Q: How does a binder grip a surface where oily side chains lie among charged ones, given that covering a charge strips away its water? That is the problem on this mostly helical site of a bacterial DUF6194 domain-containing protein.

The target is: MTPEEIIQYVCNALPGVVPKASWGETSLFYNPGRLLPNGVYFCTLKQHNGENDKASNLDREGVFRVAIGLNPKTYVRLFGQKPARPGKGDIVATDHDFKMLNELMPHPIYAWMSWVQILSPSRDKFEGVFPLIEEAHQEAVKKFEKKTANNSVATERFDSVD

The starting nanobody is: QVQLQESGGGLVQAGGSLRLSCAASGNNFIIFYSGWYRQAPGKERELVASIFGLRRIEYADSVKGRFTISRDNAKNTVYLQMNSLKPEDTAVYYCAAKALVAVRSRRSSVKIEEYWGQGTQVTVSS

Predicted starting complex, target first:
């Protein structure tokens, strides 16, 4: 599958998804009606290495990362204990080959926050992974509702005249 | 790695109800598909109801409006509520699951695996 096919699939399947692209990375936010400046992101697609993000070598032709922010319990159920936070420029201490395509694994940098990755997934593997994206979206909805409830002082939105 | 255990089958009069349960046990897995299948004597196994992910549910036409599939993630259990039962619903009912399973046979990897229960008999008398 391509990054564009995946973005379209997720946007069609899940409500309130707002893609935001910057520098070869697209973040999928839950932000219905664009009520927050960005909302809550739960999935990203990245097509190029970053300064401190080279372990997966995304600069290979046609290679991209799908990254998913899992619930900690879901991460642990699948992969066991989360790794420690790495130092700046370092990667997490797991025994994974972070360059391997079409394989779900811990994120080389952000697995300590329960993030996982799959590089250039096939359609069949993506179908198995999509329910993890769906769960991450559900958690983003909960976080968004919390943020908007805290900001919904009764007069604040009505005093904002356009 | 994953074991499925069905329960709740039995004998019931036409028009009655039964609730089937399928409990999943094991380590290092996430179920992303759960399904109930049935097989009557002399017939092929057929899909009755399924859940894909959190919200995509499908039913066989013959059970729509009478059967409801649901899932309790805290218990790793899938249910089939069967109402308005008919003699034609008589079959062995099997639960099936597809899971993401983390394995460590080479560098750590995640595989898609399919699991089946042993089946539970449902008999609907007229």
């Amino acid at each position: 599958m391509t990054p564009e096919e995946i973005i379209q699939y997720v946007c069609n399947a899940l409500p309130g998804v707002v893609p935001k692209a910057s520098w070869g990375e697209t973040s999928l936010f839950y932000n219905p009606g664009r009520l927050l400046p960005n909302g809550v992101y739960f999935c990203t697609l990245k097509q190029h290495n970053g300064e401190n993000d080279k372990a997966s070598n995304l600069d290979r032709e046609g290679v991209f990362r799908v990254a998913i922010g899992l619930n900690p319990k879901t991460y642990v159920r699948l992969f066991g204990q989360k790794p420690a936070r790495p130092g700046k420029g370092d990667i997490v201490a797991t025994d994974h080959d972070f360059k391997m395509l079409n394989e779900l694994m811990p994120h080389p940098i952000y697995a300590w926050m329960s993030w996982v990755q799959i590089l250039s997934p096939s359609r069949d593997k993506f179908e198995g992974v999509f329910p993890l994206i769906e769960e991450a979206h559900q958690e983003a909805v909960k976080k968004f509702e919390k943020k908007t409830a805290n900001n919904s002082v009764a007069t604040e939105r009505f005093d904002s005249v356009d | 790695q994953v074991q499925l255990q069905e329960s709740g089958g039995g004998l019931v009069q036409a028009g009655g109800s039964l609730r089937l349960s399928c409990a999943a046990s094991g380590n290092n897995f996430i179920i992303f598909y759960s399904g109930w299948y049935r097989q009557a004597p002399g017939k092929e196994r057929e899909l009755v109801a399924s859940i894909f992910g959190l919200r995509r549910i499908e039913y066989a036409d013959s059970v729509k409006g009478r059967f409801t599939i649901s899932r309790d993630n805290a218990k790793n259990t899938v249910y089939l509520q069967m109402n308005s039962l008919k003699p034609e619903d008589t079959a062995v009912y099997y639960c099936a699951a597809k899971a993401l399973v983390a394995v460590r046979s080479r560098r750590s990897s995640v595989k898609i695996e399919e699991y089946w229960g042993q089946g539970t008999q449902v008999t609907v008398s007229s």

A: Every structure and outcome here is computed, and nothing is measured experimentally. Numbering runs sequentially along each chain, without an antibody scheme. Replaced residues belong to the nanobody, and the partners they touch to the target. Each variant is built on and compared with the reference, the best design so far.

Q: What comes of Arg55 to Ser in CDR2, with Ile112 to Met in CDR3? Arg55 forms a salt bridge with Glu134, and Ile112 rests on Lys125.

A: Predicted affinity decreases. Ser55 only grazes Glu134, while Met112 reaches Asp124 as well as Lys125. The missing charge pair probably outweighs that extra reach.

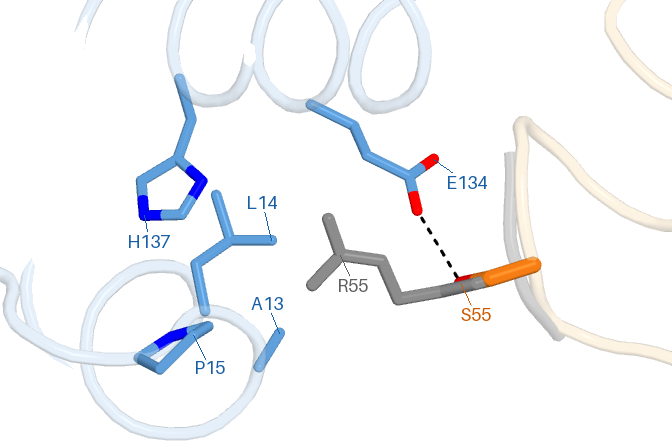
Arg55 to Ser near target Glu134 and His137, with the old side chain gray, the new orange and target residues blue. Here and below, any dashes link polar atoms that lie close in one sampled model; the description keeps to bonds found in a majority of the models.

Q: And Ile30 to Val in CDR1, with Leu54 to Val? Ile30 touches Thr74, Arg77 and Leu78; Leu54 lies against Glu134, Glu135 and Gln138.

A: This is expected to be a weaker binder. Val30 loses Thr74 and Val54 loses Glu135, suggesting that the smaller side chains cover too little.

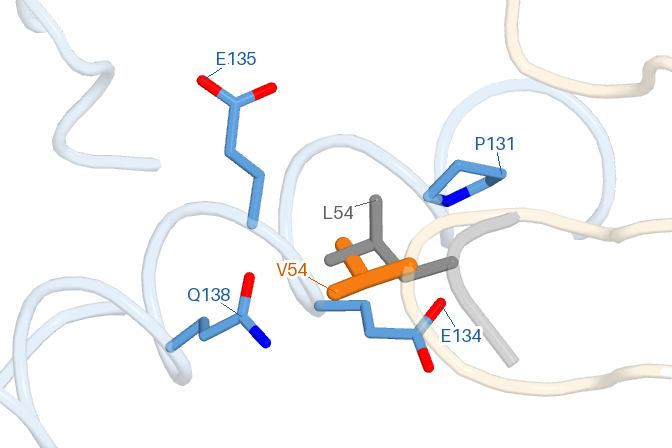
Leu54 to Val beside target Glu134, Glu135 and Gln138.

Q: Phe32 sits on Gly128 and Pro131, and the Leu54 backbone hydrogen-bonds to Glu134. What about Phe32 to Leu with Leu54 to Pro?

A: The predicted loss is large, and no reliable binding arrangement emerges. Proline lacks a backbone NH to donate and leucine lacks a flat ring, so either could be responsible.

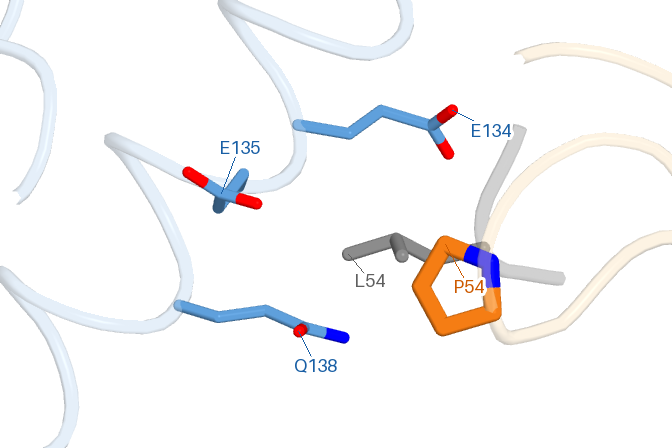
Leu54 to Pro with target Glu134, Glu135 and Gln138.

Q: Suppose Arg107, which has no steady partner, changes to His, and Ile112, on Lys125, to Arg?

A: That is predicted to impair binding severely. His107 brushes His96 and Arg112 forms a salt bridge and hydrogen bond with Asp124, but binder Phe32 leaves Gly128. The new charge pair may not repay the disturbed packing.

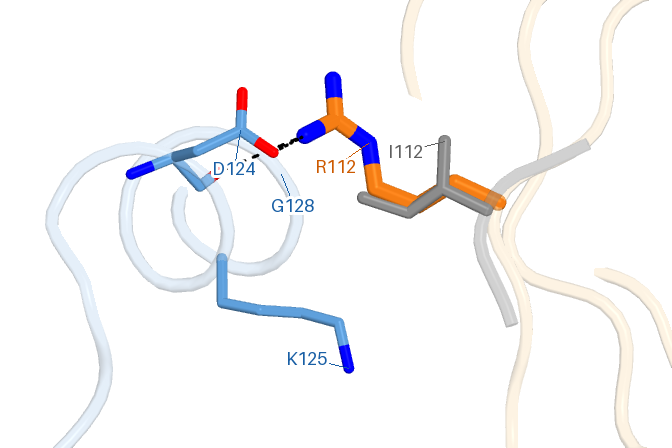
Ile112 to Arg near target Asp124, Lys125 and Gly128.

Q: How about Phe52 to Leu with Ala102 to Phe? Phe52 covers Glu127 and Pro131, and Ala102 touches Leu78.

A: Predicted affinity falls sharply. Leu52 only skims Tyr9 and Glu127. Phe102 adds Arg77, but binder Asn28, Ile30 and Leu54 each lose a contact. Removing one ring and adding another elsewhere may shift the whole fit.

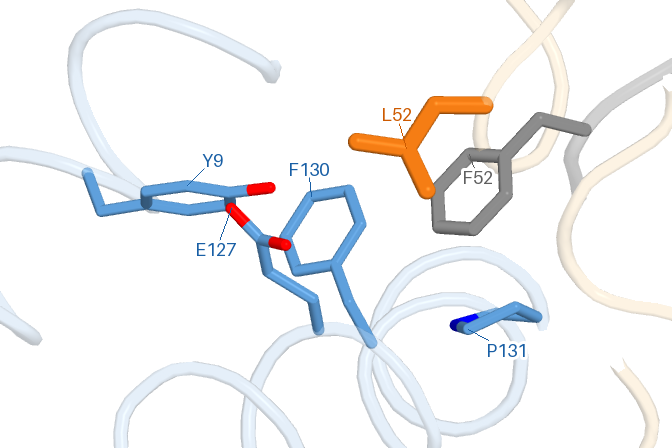
Phe52 to Leu among target Tyr9, Glu127, Phe130 and Pro131.

Q: Leu54 lies along Glu134, Glu135 and Gln138, and Leu100 meets Gly128 and Leu132. What follows from Leu54 to Tyr with Leu100 to Val?

A: A much weaker binder is expected. Its placement is too uncertain for contacts to explain why.

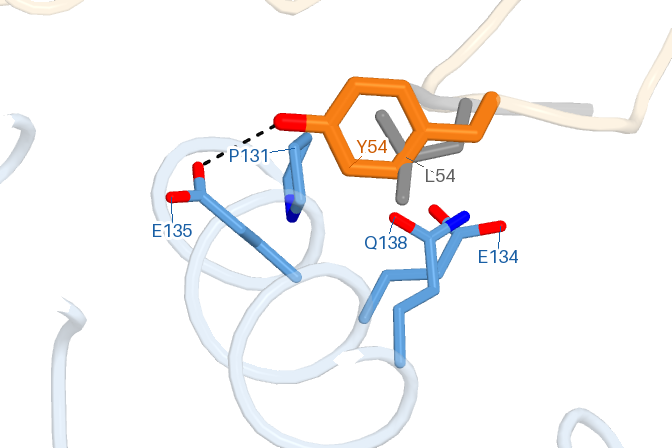
Leu54 to Tyr near target Pro131, Glu134, Glu135 and Gln138.

Q: What of Arg107 to Lys with Ile112 to Leu? Of the originals, only Ile112 has a steady partner, Lys125.

A: The pair is expected to hurt. Lys107 gains Met100 and Leu112 keeps Lys125, so the contacts leave the loss unexplained.

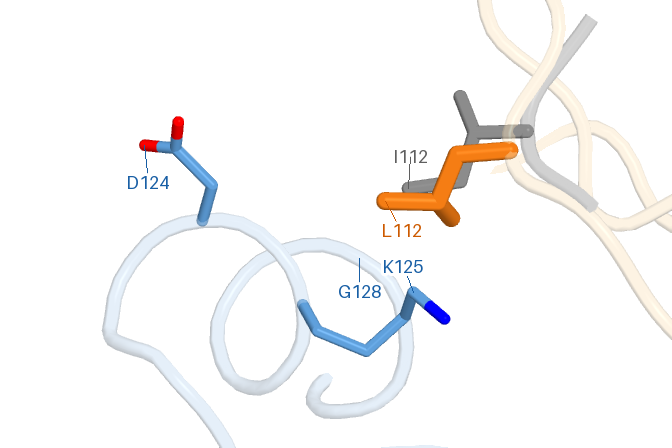
Ile112 to Leu beside target Asp124, Lys125 and Gly128.

Q: And Ile30 to Glu, where it touches Thr74, Arg77 and Leu78, with Ile112 to Thr beside Lys125?

A: There is a large predicted loss. Glu30 pairs with Arg77 but gives up Leu78 and approaches the like-charged Glu135, while Thr112 holds nothing steadily. Both lost packing and repulsion could contribute.

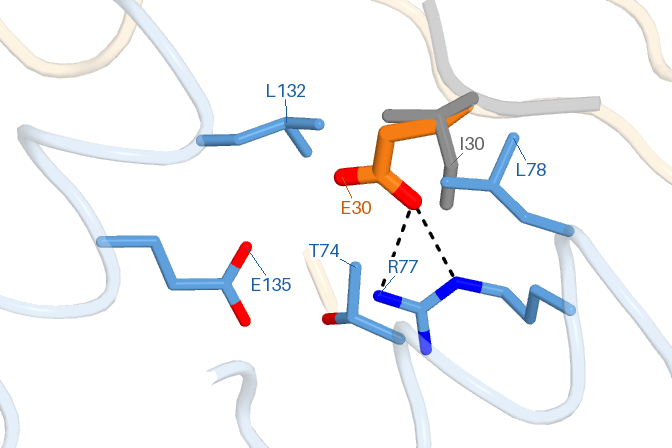
Ile30 to Glu among target Thr74, Arg77, Leu78 and Glu135.

Q: How does Phe32 to Tyr fare with Ile112 to Met? Phe32 rests on Gly128 and Pro131, Ile112 on Lys125.

A: Predicted affinity increases, and this variant becomes the reference. Tyr32 keeps both ring contacts, and Met112 spans Asp124 and Lys125. Longer reach with the ring preserved may help, though neither replacement is tested alone.

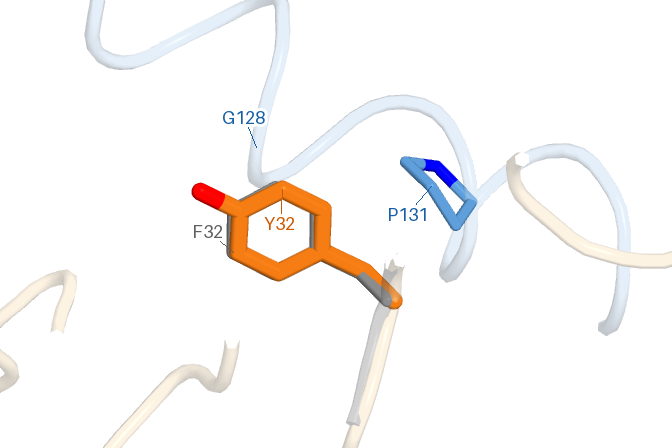
Phe32 to Tyr against target Gly128 and Pro131.

Q: From there, what about Val101 to Thr with Val110 to Ala? Val101 grazes Leu78, while Val110 nestles against Phe79 and Leu104.

A: They are expected to hurt badly. Thr101 still only grazes Leu78. Ala110 trades Phe79 for Leu78 and gains a backbone hydrogen bond with Leu104. Despite further new contacts nearby, alanine may be too small for this oily patch.

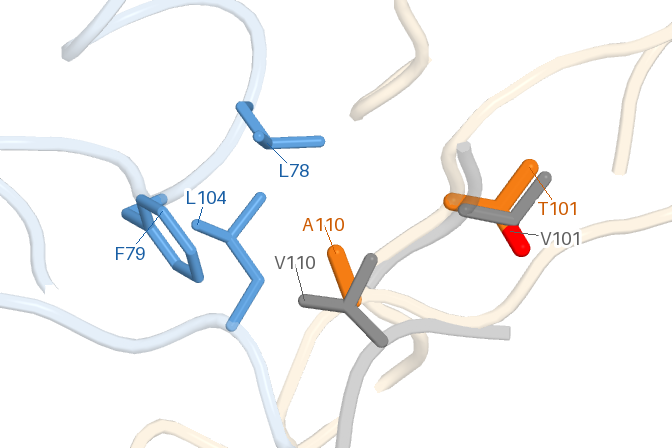
Val110 to Ala and Val101 to Thr near target Leu78, Phe79 and Leu104.

Q: Asn28 and Phe29 both hydrogen-bond to Arg77, backbone to backbone. What happens with Asn28 to Phe and Phe29 to Asp?

A: Predicted affinity decreases steeply. Asp29 still holds Arg77, but Phe28 has no lasting partner, and binder Ile30, Phe52 and Leu54 each shed a contact. CDR3 gains hydrogen bonds, perhaps reflecting a shift that costs packing.

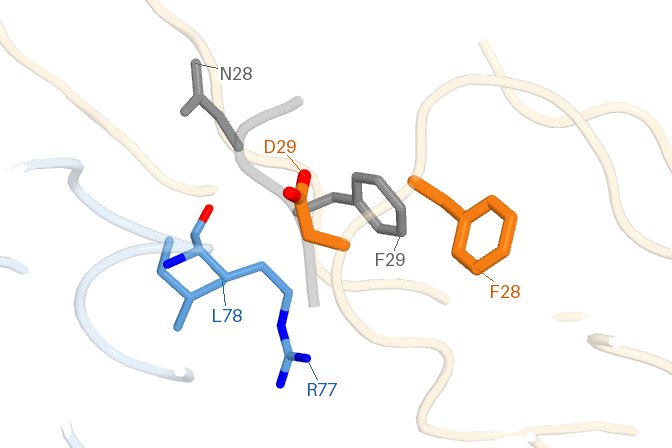
Phe29 to Asp and Asn28 to Phe beside target Arg77 and Leu78.

Q: And Arg55 to Tyr with Leu100 to Ser? Arg55 pairs with Glu134; Leu100 touches Gly128 and Leu132.

A: This is predicted to impair binding greatly, and the nanobody finds no dependable position. Removing a salt bridge and a hydrophobic contact together is a plausible cause.

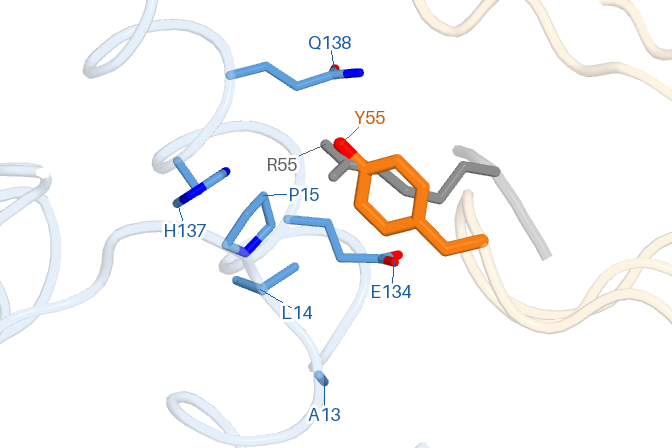
Arg55 to Tyr near target Glu134, His137 and Gln138.

Q: What about Ile30 to Glu with Leu100 to Trp? Ile30 lies on Thr74, Arg77 and Leu78, Leu100 on Gly128 and Leu132.

A: A predicted gain makes this the new reference. Trp100 keeps those partners, adds Leu78, Leu104, Lys125 and Val129, and hydrogen-bonds to the Gly128 backbone. Glu30 pairs with Arg77 and retains Thr74 and Leu78, though Glu135 is close. CDR1 loses its backbone-to-backbone bonds, but Asn28 still bonds to the Arg77 backbone. The indole probably fills space that leucine leaves open, although its contribution cannot be separated from Glu30's.

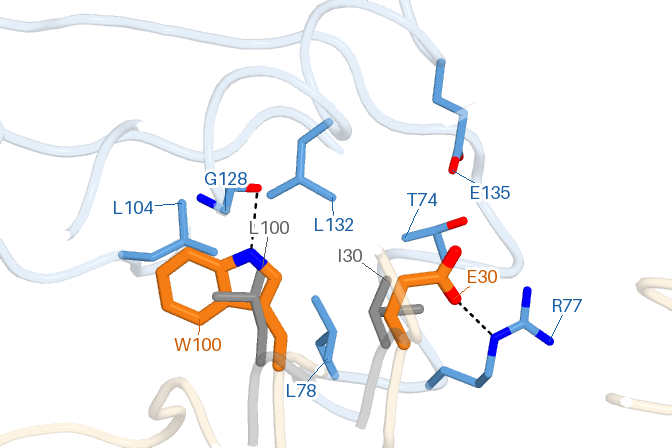
Leu100 to Trp and Ile30 to Glu among target Arg77, Leu78, Leu104, Gly128 and Leu132.

Q: Phe29 now just brushes Arg77 and Leu78, while Phe52 covers Glu127, Phe130 and Pro131. How do Phe29 to Met and Phe52 to Asp fare?

A: A weaker binder is expected. Met29 remains marginal. Asp52 gives up the ring's packing and puts negative charge near Glu127, which may explain why binder Leu54 moves from Glu134 to Tyr9.

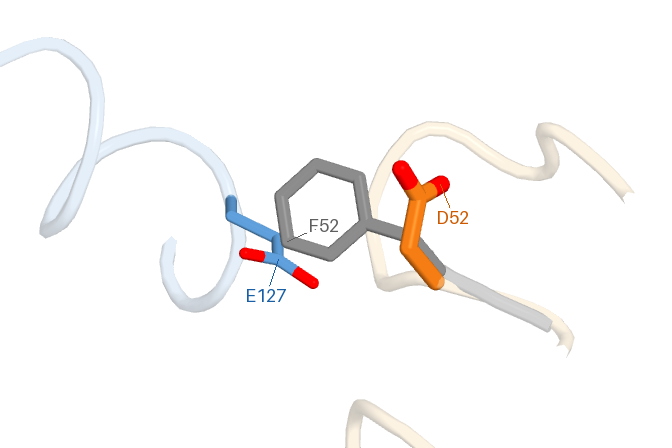
Phe52 to Asp near target Glu127, with the old binder laid onto the new pose.

Q: And Asn28 to Tyr with Leu54 to Ser? Asn28 bonds to the Arg77 backbone, and Leu54 touches Glu134 and Gln138.

A: Predicted affinity drops a long way. With no trustworthy model of the complex, the cause remains open.

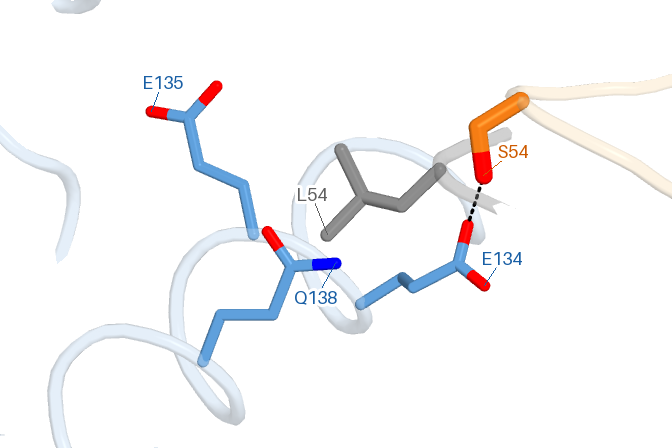
Leu54 to Ser with target Glu134, Glu135 and Gln138.

Q: What if Asn28, bonded to Arg77, changes to Gly, and Glu114, with no steady partner, to Asp?

A: Predicted affinity is essentially unchanged, so the reference stays. Gly28 hardly reaches Arg77 and Asp114 remains unengaged, suggesting that the Asn28 hydrogen bond is dispensable.

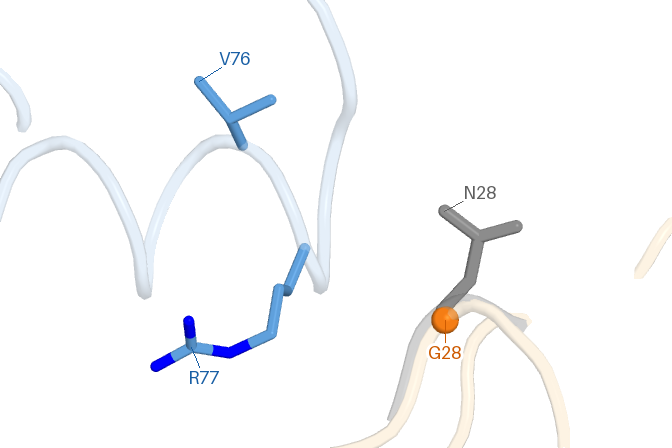
Asn28 to Gly beside target Val76 and Arg77.

Q: What comes of Leu54 to Lys with Val110 to Met? Leu54 meets Glu134 and Gln138; Val110 meets Leu78, Phe79 and Leu104.

A: The result is a large predicted loss. Both keep their partners, and Lys54 adds a salt bridge with Glu135, so local contacts offer little explanation. Binder Phe52 loses Phe130 and Trp100 loses Leu78, hinting that the longer side chains unsettle the rings.

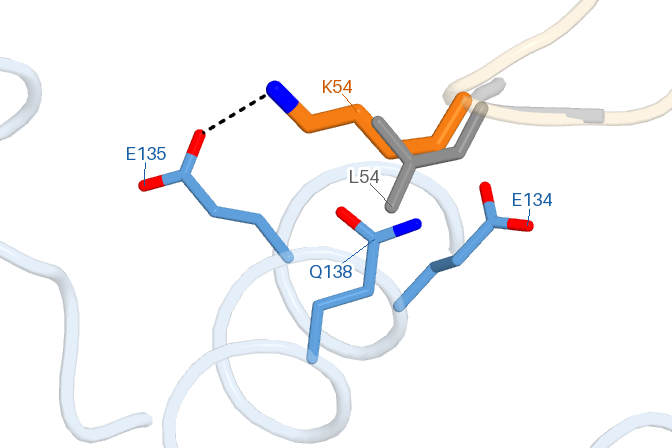
Leu54 to Lys near target Glu134, Glu135 and Gln138.

Q: Which design is best overall?

A: The one carrying Ile30 to Glu, Phe32 to Tyr, Leu100 to Trp and Ile112 to Met. It is expected to be a much stronger binder than the start, and its interface is modelled with confidence.

Its sequence is: QVQLQESGGGLVQAGGSLRLSCAASGNNFEIYYSGWYRQAPGKERELVASIFGLRRIEYADSVKGRFTISRDNAKNTVYLQMNSLKPEDTAVYYCAAKAWVAVRSRRSSVKMEEYWGQGTQVTVSS

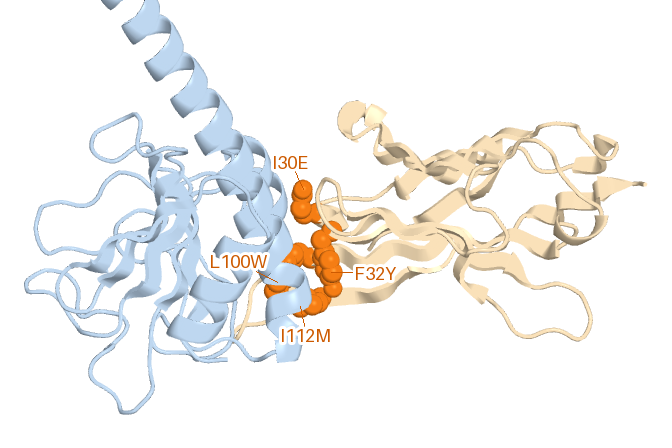
The whole final complex, with the target pale blue, the binder pale orange and side chains that differ from the start as orange spheres.

Q: So what does this target want from a binder?

A: The predictions favor aromatic packing along the target helix bearing Gly128 and Pro131: rings at binder positions 32 and 52, and Trp100 reaching across to Leu78 and Leu104. Around them, they favor medium-sized hydrophobic side chains, with Leu54 on Glu134 and Gln138, Val110 on Leu78, Phe79 and Leu104, and Met112 along Lys125. Binder Glu30, Arg55 and Lys98 complete the interface by pairing with Arg77, Glu134 and Glu127 respectively.

They disfavor removing those rings, shrinking position 100, giving up Arg55, or replacing Leu54 or Val110. Position 28 tolerates glycine, whereas both variants with a ring there fare poorly. Because the replacements come in pairs, these preferences are inferences. Across the variants, a new salt bridge is no guarantee of a predicted gain when packing is lost along with it.